Client: Which surface of the target does this nanobody cover? The target is an acyl-CoA thioesterase from the PVC group of bacteria, possibly just one domain of it.

The target sequence is: MRVPDEVIDENGHVNNVAYVQWMQDVAIRHFRALGGEEALGESGATWVARAHRIEYLRPAFAGDALEIATWIADVGRVSSKRCYEFFRAGEEKPLARGETDWVLVDIASGRPKRIPENLHALFKRG

The starting nanobody is: QVQLVESGGGLVQAGGSLRLSCTASGRTFFIRIMAWFRQAPGKERDRVSAISVLFGKTWYHDSVKGRFTISRDNAKNTVYLQMNSLKPEDTAVYYCAAIVFDIGSGDGFEFYWGQGTQVTVSS

Folding the sequences together gives this model.
């Protein structure tokens, strides 16, 4: 992806908050690409982000081409830990690292819901 | 800490349509699910529909499936309920709700409610 001007702060760097949006965006895309929405089906369940943790290692600038690696590091009873690494294209060292605790909830009640076994299997294939 | 303002209620003939909207303000960053409830006279408040903020996943009570559509505009923190093919039994006060993840509140989730908007469907 390319860094848009809208996320550049007054110091000329990518705004730290922009990384949170990108983590969420890529998590949603990856989950859908794995077939996760089909696996949840009509269960009435959805994911919510409980916590984000971000390490900012080097700055990014307007016009940079970024590559985002994401993977599911752990799957618990009601939660899943997702990790992210951000790279400037062509560079080996990350610009930032992130983690998100995702909780499966029943959409009608908002209460945590057990992650079904078919999602455990799906996450293992990645 | 979250304020919800509903609009779009009113009187409509059976078979007609209304569109409700609800705009959230305040600490909206923590909102995870937005929902519509309704309460008919003498009845308990009942769930109508819900939408997740991040995934856009929707849920509908069986009594409204195929007639009502929930949607949201993330940029405006606004959720809509398009109500088509309205029936007299849809008459109720409709409430917007936000489900907020707050680690300091018991199981981590709290509900915030709007003031309600009256929908009346005449035969």
């Amino acid at each position: 992806m390319r860094v848009p001007d809208e996320v550049i702060d007054e110091n000329g760097h990518v705004n730290n908050v922009a990384y949170v949006q990108w983590m969420q965006d890529v998590a949603i895309r990856h989950f859908r690409a794995l077939g996760g929405e089909e696996a949840l089906g009509e269960s009435g369940a959805t994911w919510v982000a409980r916590a984000h943790r971000i390490e900012y290692l080097r700055p990014a600038f307007a016009g940079d081409a970024l590559e985002i690696a994401t993977w599911i590091a752990d799957v618990g009873r009601v939660s899943s830990k997702r990790c992210y690494e951000f790279f400037r294209a062509g560079e080996e060292k990350p610009l930032a690292r992130g983690e998100t605790d995702w909780v499966l909830v029943d959409i009608a009640s908002g209460r945590p819901k057990r992650i079904p076994e078919n999602l455990h299997a799906l996450f293992k294939r990645g | 800490q979250v304020q919800l303002v509903e609009s779009g209620g009113g009187l409509v003939q059976a078979g007609g349509s209304l569109r409700l909207s609800c705009t959230a303000s305040g600490r909206t960053f923590f909102i995870r699910i937005m929902a519509w409830f309704r309460q008919a006279p003498g009845k308990e408040r009942d769930r109508v529909s819900a939408i997740s903020v991040l995934f856009g996943k929707t849920w509908y009570h069986d009594s409204v499936k195929g007639r009502f559509t929930i949607s949201r505009d993330n940029a405006k923190n606004t959720v809509y309920l398009q109500m088509n093919s309205l029936k007299p039994e849809d008459t109720a006060v409709y409430y917007c709700a936000a489900i907020v993840f707050d680690i300091g509140s018991g199981d981590g989730f709290e509900f915030y409610w709007g003031q309600g908007t009256q929908v009346t469907v005449s035969s």

Consultant: It covers a helical patch that includes the target's Gln24, Ile28, Phe31 and Glu37, the strands around Thr46 to Arg50 and Trp102 to Val105, and the loop from Ile107 to Pro112. The binder's CDR2 meets the helical patch, while CDR1 and CDR3 lie against the strands and loop. Numbering is sequential along each chain, with no antibody scheme applied.

All structures and binding outcomes here are computed predictions, not measurements. Each variant is compared with the reference, meaning the best design so far.

Client: What does R32K do in CDR1?

Consultant: The calculation favors it, and it becomes the reference. Like the arginine before it, the binder's Lys32 rests against the target's Val48 and hydrogen bonds to the backbone of Ala49. Lysine keeps the positive charge with a smaller tip, which may fit beside this strand more easily, but the unchanged contacts do not explain the gain.

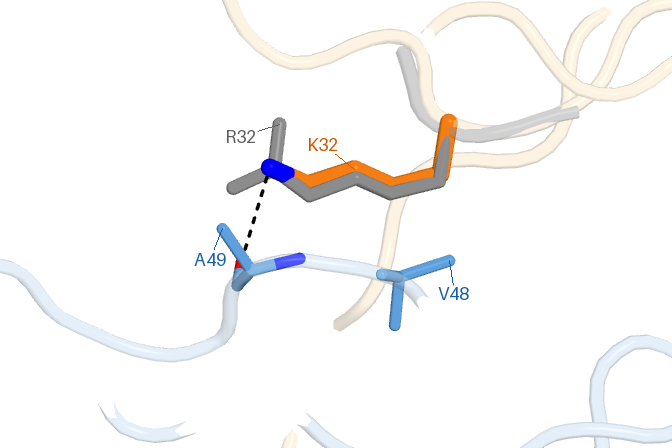
The R32K swap near the target's Val48 and Ala49, with the old side chain in gray, the new one in orange and target residues in blue. Only one of the repeated predictions is pictured each time, with dashes for its possible hydrogen bonds; a bond that most other predictions lack is treated as absent in the text.

Client: And G104D together with G106P, in CDR3?

Consultant: The score is essentially unchanged, so neither is kept. These positions make no steady contact with the target before or after, although the binder's Phe55 picks up a contact with the target's Trp102. The loop seems to tolerate a charge and a stiffer backbone here without profiting from the pair.

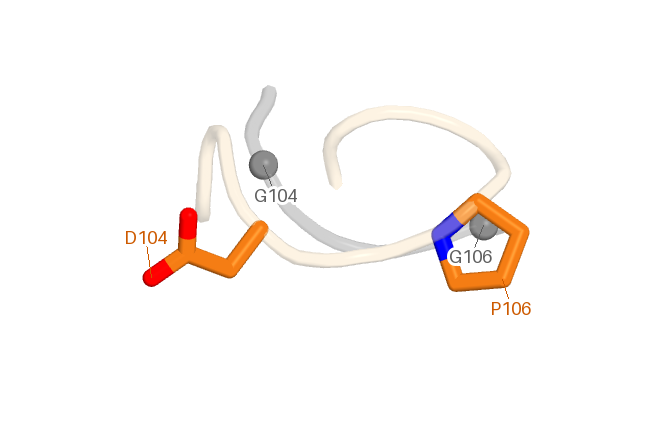
The G104D and G106P swaps, with no target residue close enough to be drawn.

Client: How does F30D with K57S fare?

Consultant: It comes out about level, and the reference stays. Position 30 in CDR1 has no steady target contact either way. In CDR2, Lys57 forms a salt bridge with the target's Glu37, hydrogen bonds to the Gly41 backbone and lies against Thr46 and Ile107. The short serine only grazes those last two. Losing so much at no net cost suggests that the salt bridge is dispensable, unless F30D compensates.

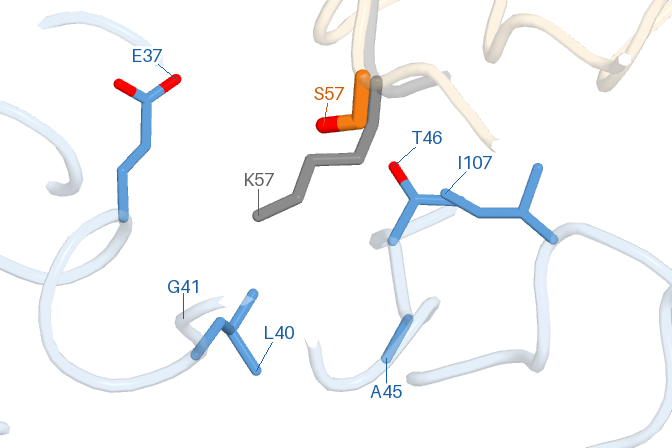
The K57S swap, with the target's Glu37, Leu40, Gly41, Ala45, Thr46 and Ile107.

Client: What about F55N, in CDR2?

Consultant: This variant is strongly disfavored by the calculation and is dropped. The binder's Phe55 nestles among the target's Ile28, Phe31 and Trp47, and its backbone hydrogen bonds to the target's Arg32. With asparagine, the prediction cannot place the binder reliably, so there are no new contacts to describe. A small polar amide is probably a poor substitute for a ring in such hydrophobic surroundings.

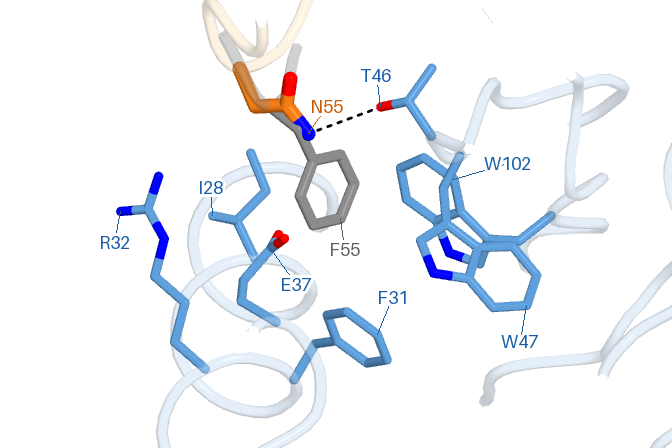
The F55N swap, with target residues including Ile28, Phe31, Arg32 and Trp47.

Client: What happens with I103E and F111W in CDR3?

Consultant: The pair is superior by the score, and both enter the reference. The binder's Ile103 only brushes the target's Arg50, and glutamate there has no steady contact, so I cannot point to a salt bridge. The binder's Phe111 skims the target's Ser109, while the larger tryptophan also lightly reaches Ala108. Elsewhere, the binder's Phe29 gains a contact with the target's Val20. The extra coverage may help, but neither swap can be credited alone.

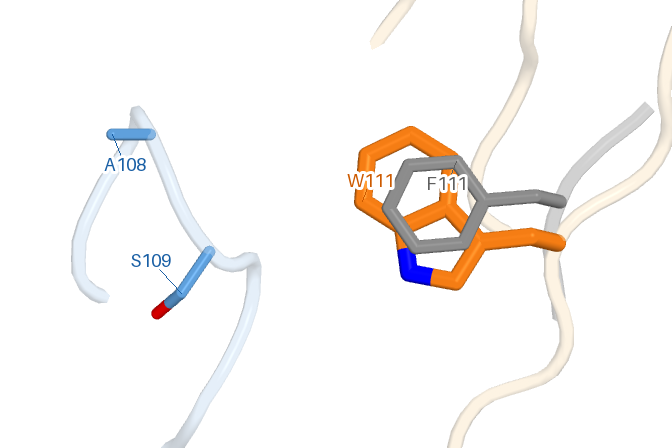
The F111W swap beside the target's Ala108 and Ser109.

Client: And F30D combined with F109M?

Consultant: The calculation favors this variant, so both swaps are carried forward. Position 30 again makes no steady contact. In CDR3, Phe109 lies against the target's Gly110, Arg111 and Pro112, whereas methionine keeps only Gly110. The contact between the binder's Phe29 and the target's Val20 also disappears.

These losses do not account for an improvement. A flexible methionine might settle more easily against the loop, or replacing an apparently exposed phenylalanine with aspartate might suit CDR1. This variant cannot separate the two.

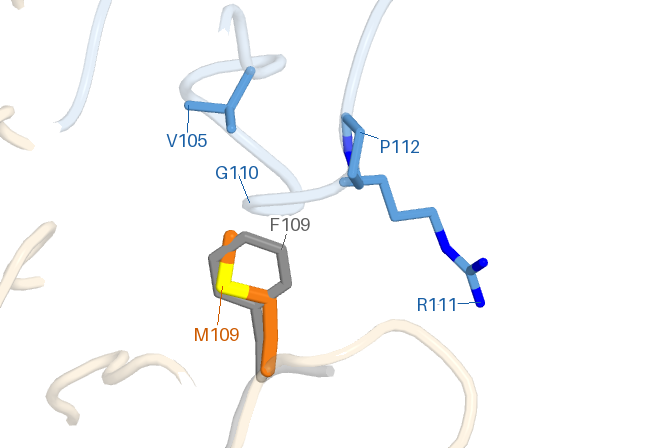
The F109M swap, with the target's Val105, Gly110, Arg111 and Pro112.

Client: How about S52D with K57L, both in CDR2?

Consultant: It is far inferior by the score, and neither swap is retained. Aspartate at 52 keeps the serine's hydrogen bond and packing with the target's Thr46. Leucine at 57 also touches Thr46, but gives up the lysine's salt bridge to Glu37, its hydrogen bond to the Ala45 backbone and its contact with Ile107. The binder's Phe55 loses its hold on the target's Phe31 and Arg32 as well.

Since the variant with serine at 57 holds level, the missing salt bridge is unlikely to be the whole cause. A charge pressed against Thr46, or a branched leucine beside it, may unsettle CDR2.

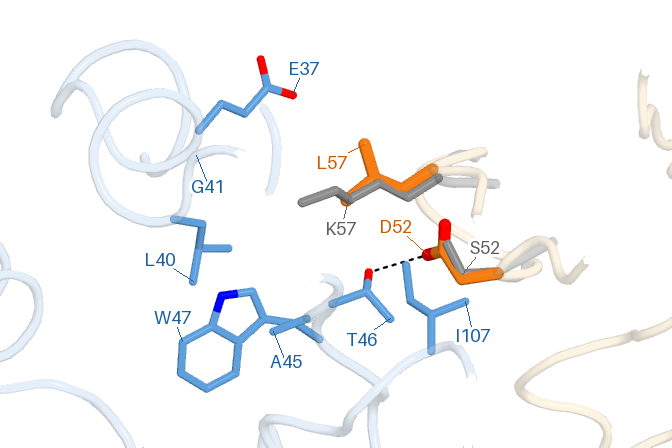
The K57L and S52D swaps, with target residues including Glu37, Ala45, Thr46 and Ile107.

Client: What do K32I and I33V do in CDR1?

Consultant: Together they are heavily disfavored by the calculation, and the reference stands. Isoleucine at 32 still meets the target's Val48, but has no side-chain donor, and the hydrogen bond to the Ala49 backbone is gone. Valine at 33, one carbon smaller than isoleucine, now only just reaches the target's Ile107. Both swaps weaken a contact, and either could be responsible.

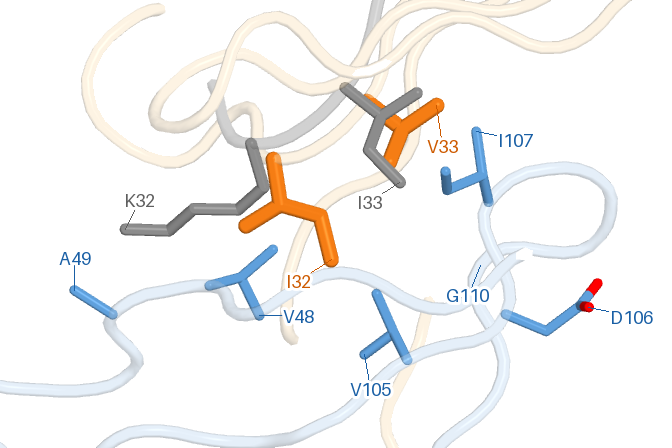
The K32I and I33V swaps, with target residues including Val48, Ala49 and Ile107.

Client: And L54D with K57R, in CDR2?

Consultant: By the score this pair is much inferior, so it is set aside. The binder's Leu54 sits against the target's Gln24 and Trp102. Aspartate keeps both and adds Ala49, including a hydrogen bond to its backbone. Arginine at 57 preserves the Glu37 salt bridge and the Ala45 and Thr46 contacts, loses Ile107, and adds Leu40 and a hydrogen bond to the Gly41 backbone.

Meanwhile, the binder's Phe55 loses its bond to the target's Arg32, and the binder's Phe101 leaves Arg50 and Val103. Burying a carboxylate beside Trp102 may cost more than the new bonds repay, though the arginine could contribute.

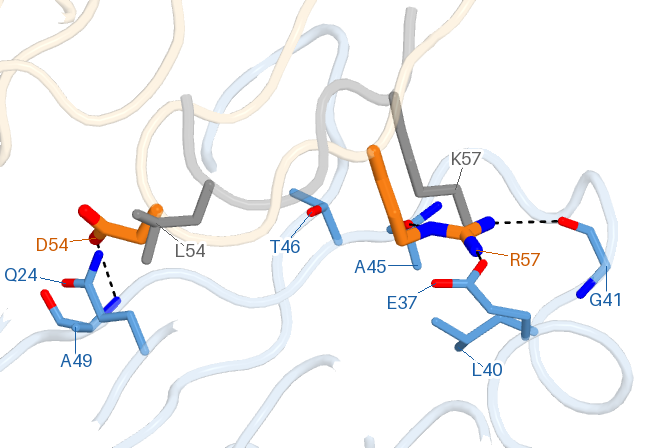
The K57R and L54D swaps, with target residues including Gln24, Glu37, Leu40 and Ala49.

Client: What does L54E do by itself?

Consultant: It is disfavored by the calculation and is not kept. Glutamate retains the leucine's contacts with the target's Gln24 and Trp102 and adds Ala49, but the binder's Phe55 again loses its backbone bond to the target's Arg32. With only one swap involved, this is better evidence that position 54 prefers a nonpolar side chain to an acid.

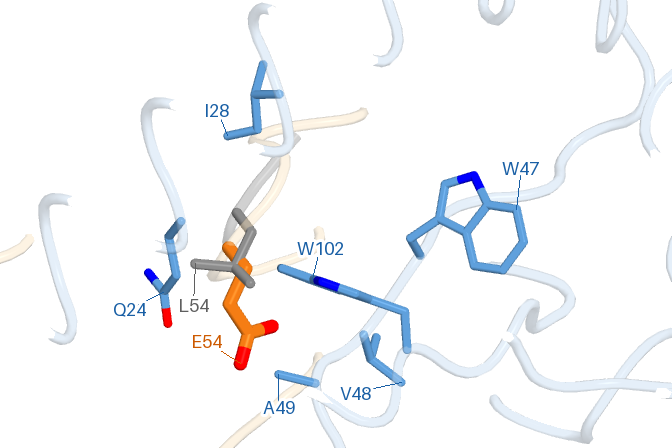
The L54E swap, with target residues including Gln24, Ala49 and Trp102.

Client: What about I33Y, in CDR1?

Consultant: The calculation disfavors it by a wide margin, leaving the reference as it is. Tyrosine keeps the isoleucine's contact with the target's Ile107, reaches Gly110 and hydrogen bonds to the backbones of Ile107 and Ala108. The binder's Ile99 and Met109 also gain contacts, with the target's Gly110 and Pro112 respectively. Yet the bond from the binder's Phe55 to the target's Arg32 is lost. The bulky ring may shift the binder toward the loop at the expense of its fit against the helix.

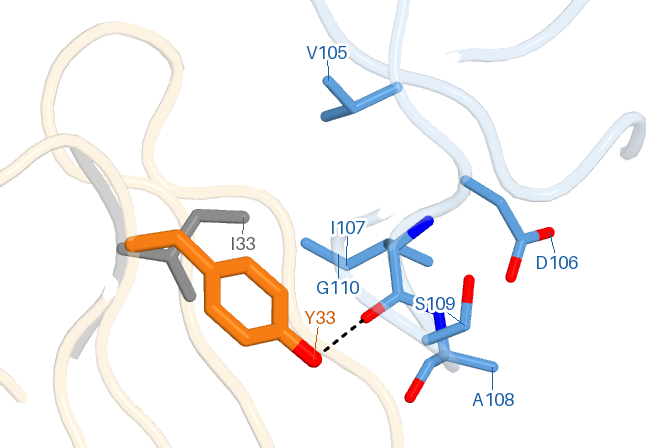
The I33Y swap beside the target's stretch from Val105 to Gly110.

Client: How does F55N fare on the current reference?

Consultant: It is inferior by the score and is dropped. This time there is a pose to inspect: asparagine hydrogen bonds to the target's Thr46 and abandons Ile28, Phe31, Trp47 and Arg32. The binder's Ser52 loses its own bond and packing with Thr46. The amide seems to take over a neighbor's polar partner while leaving the hydrophobic patch bare.

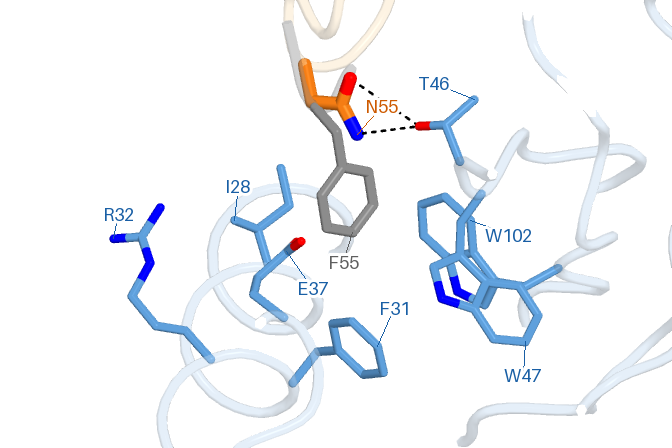
The F55N swap, with target residues including Ile28, Phe31, Thr46 and Trp47.

Client: And F55Y?

Consultant: The calculation disfavors it, so phenylalanine stays. Tyrosine still touches the target's Ile28 and Trp47, but loses Phe31 and the backbone bond to Arg32. Being aromatic is apparently not enough, and the added hydroxyl may be too bulky or too polar for this spot.

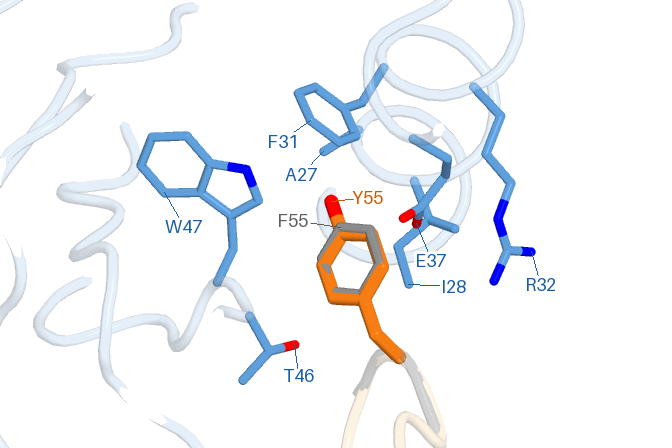
The F55Y swap, with target residues including Ile28, Phe31, Arg32 and Trp47.

Client: What does F101L do in CDR3?

Consultant: The score hardly moves, and the swap is not adopted. The binder's Phe101 spans the target's Val48, Arg50 and Val103, while leucine touches only Arg50. A smaller hydrophobic residue seems sufficient, so the ring's wider reach may add little.

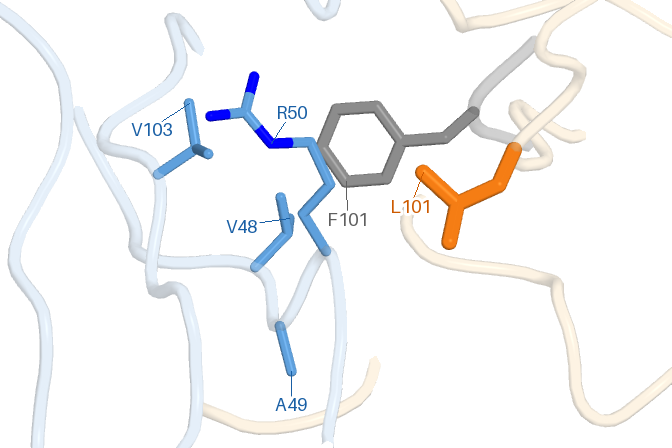
The F101L swap, with the target's Val48, Ala49, Arg50 and Val103.

Client: And I99A, also in CDR3?

Consultant: This variant is superior by the score and becomes the reference. The binder's Ile99 only grazes the target's Ser109 and Gly110, and alanine has no steady contact. However, the binder's Met109 now reaches the target's Val48 and Val105, while Lys57 lets go of the target's Ile107. Trimming the isoleucine plausibly makes room for the methionine to settle on the two valines.

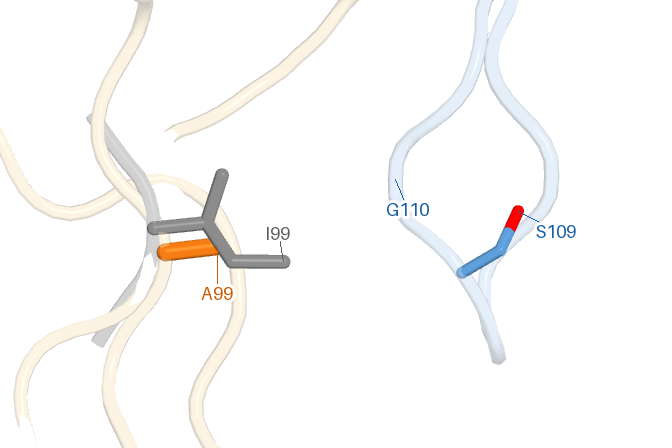
The I99A swap near the target's Ser109 and Gly110.

Client: Which design is best overall?

Consultant: That one, carrying F30D, R32K, I99A, I103E, F109M and F111W. It is far superior to the start by the score and its interface is predicted with confidence, though whether it really binds is unknown.

Its sequence is: QVQLVESGGGLVQAGGSLRLSCTASGRTFDIKIMAWFRQAPGKERDRVSAISVLFGKTWYHDSVKGRFTISRDNAKNTVYLQMNSLKPEDTAVYYCAAAVFDEGSGDGMEWYWGQGTQVTVSS

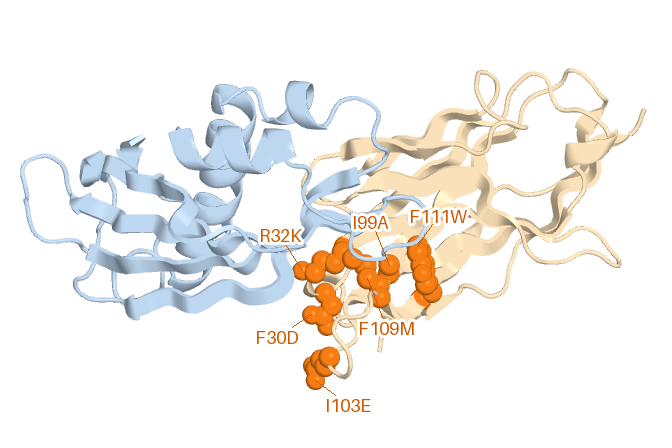
The whole final complex, with the target in pale blue, the binder in pale orange and side chains that differ from the start as orange spheres.

Client: So what does this target want from a binder?

Consultant: The predictions favor phenylalanine at binder position 55, against the target's Ile28, Phe31 and Trp47, with its backbone bonded to Arg32. Beside it, they favor a nonpolar leucine at 54, against the target's Gln24 and Trp102. In CDR1, they favor lysine at 32 to reach the target's Ala49 backbone, and a medium-sized isoleucine at 33 against Ile107. In CDR3, a small residue at 99 goes well with methionine at 109, and 101 accepts phenylalanine or leucine.

The best design also keeps Ser52 on the target's Thr46 and Lys57 paired with Glu37, though that salt bridge may be optional. The binder's Trp59 and framework Arg47 hold the target's loop around Ala108, but no variant tests them.

The predictions argue against acids at 54, asparagine or tyrosine at 55, tyrosine at 33, and the pairs S52D with K57L and K32I with I33V. Extra hydrogen bonds do not rescue predicted binding in the variants that disturb the fit of the binder's Phe55.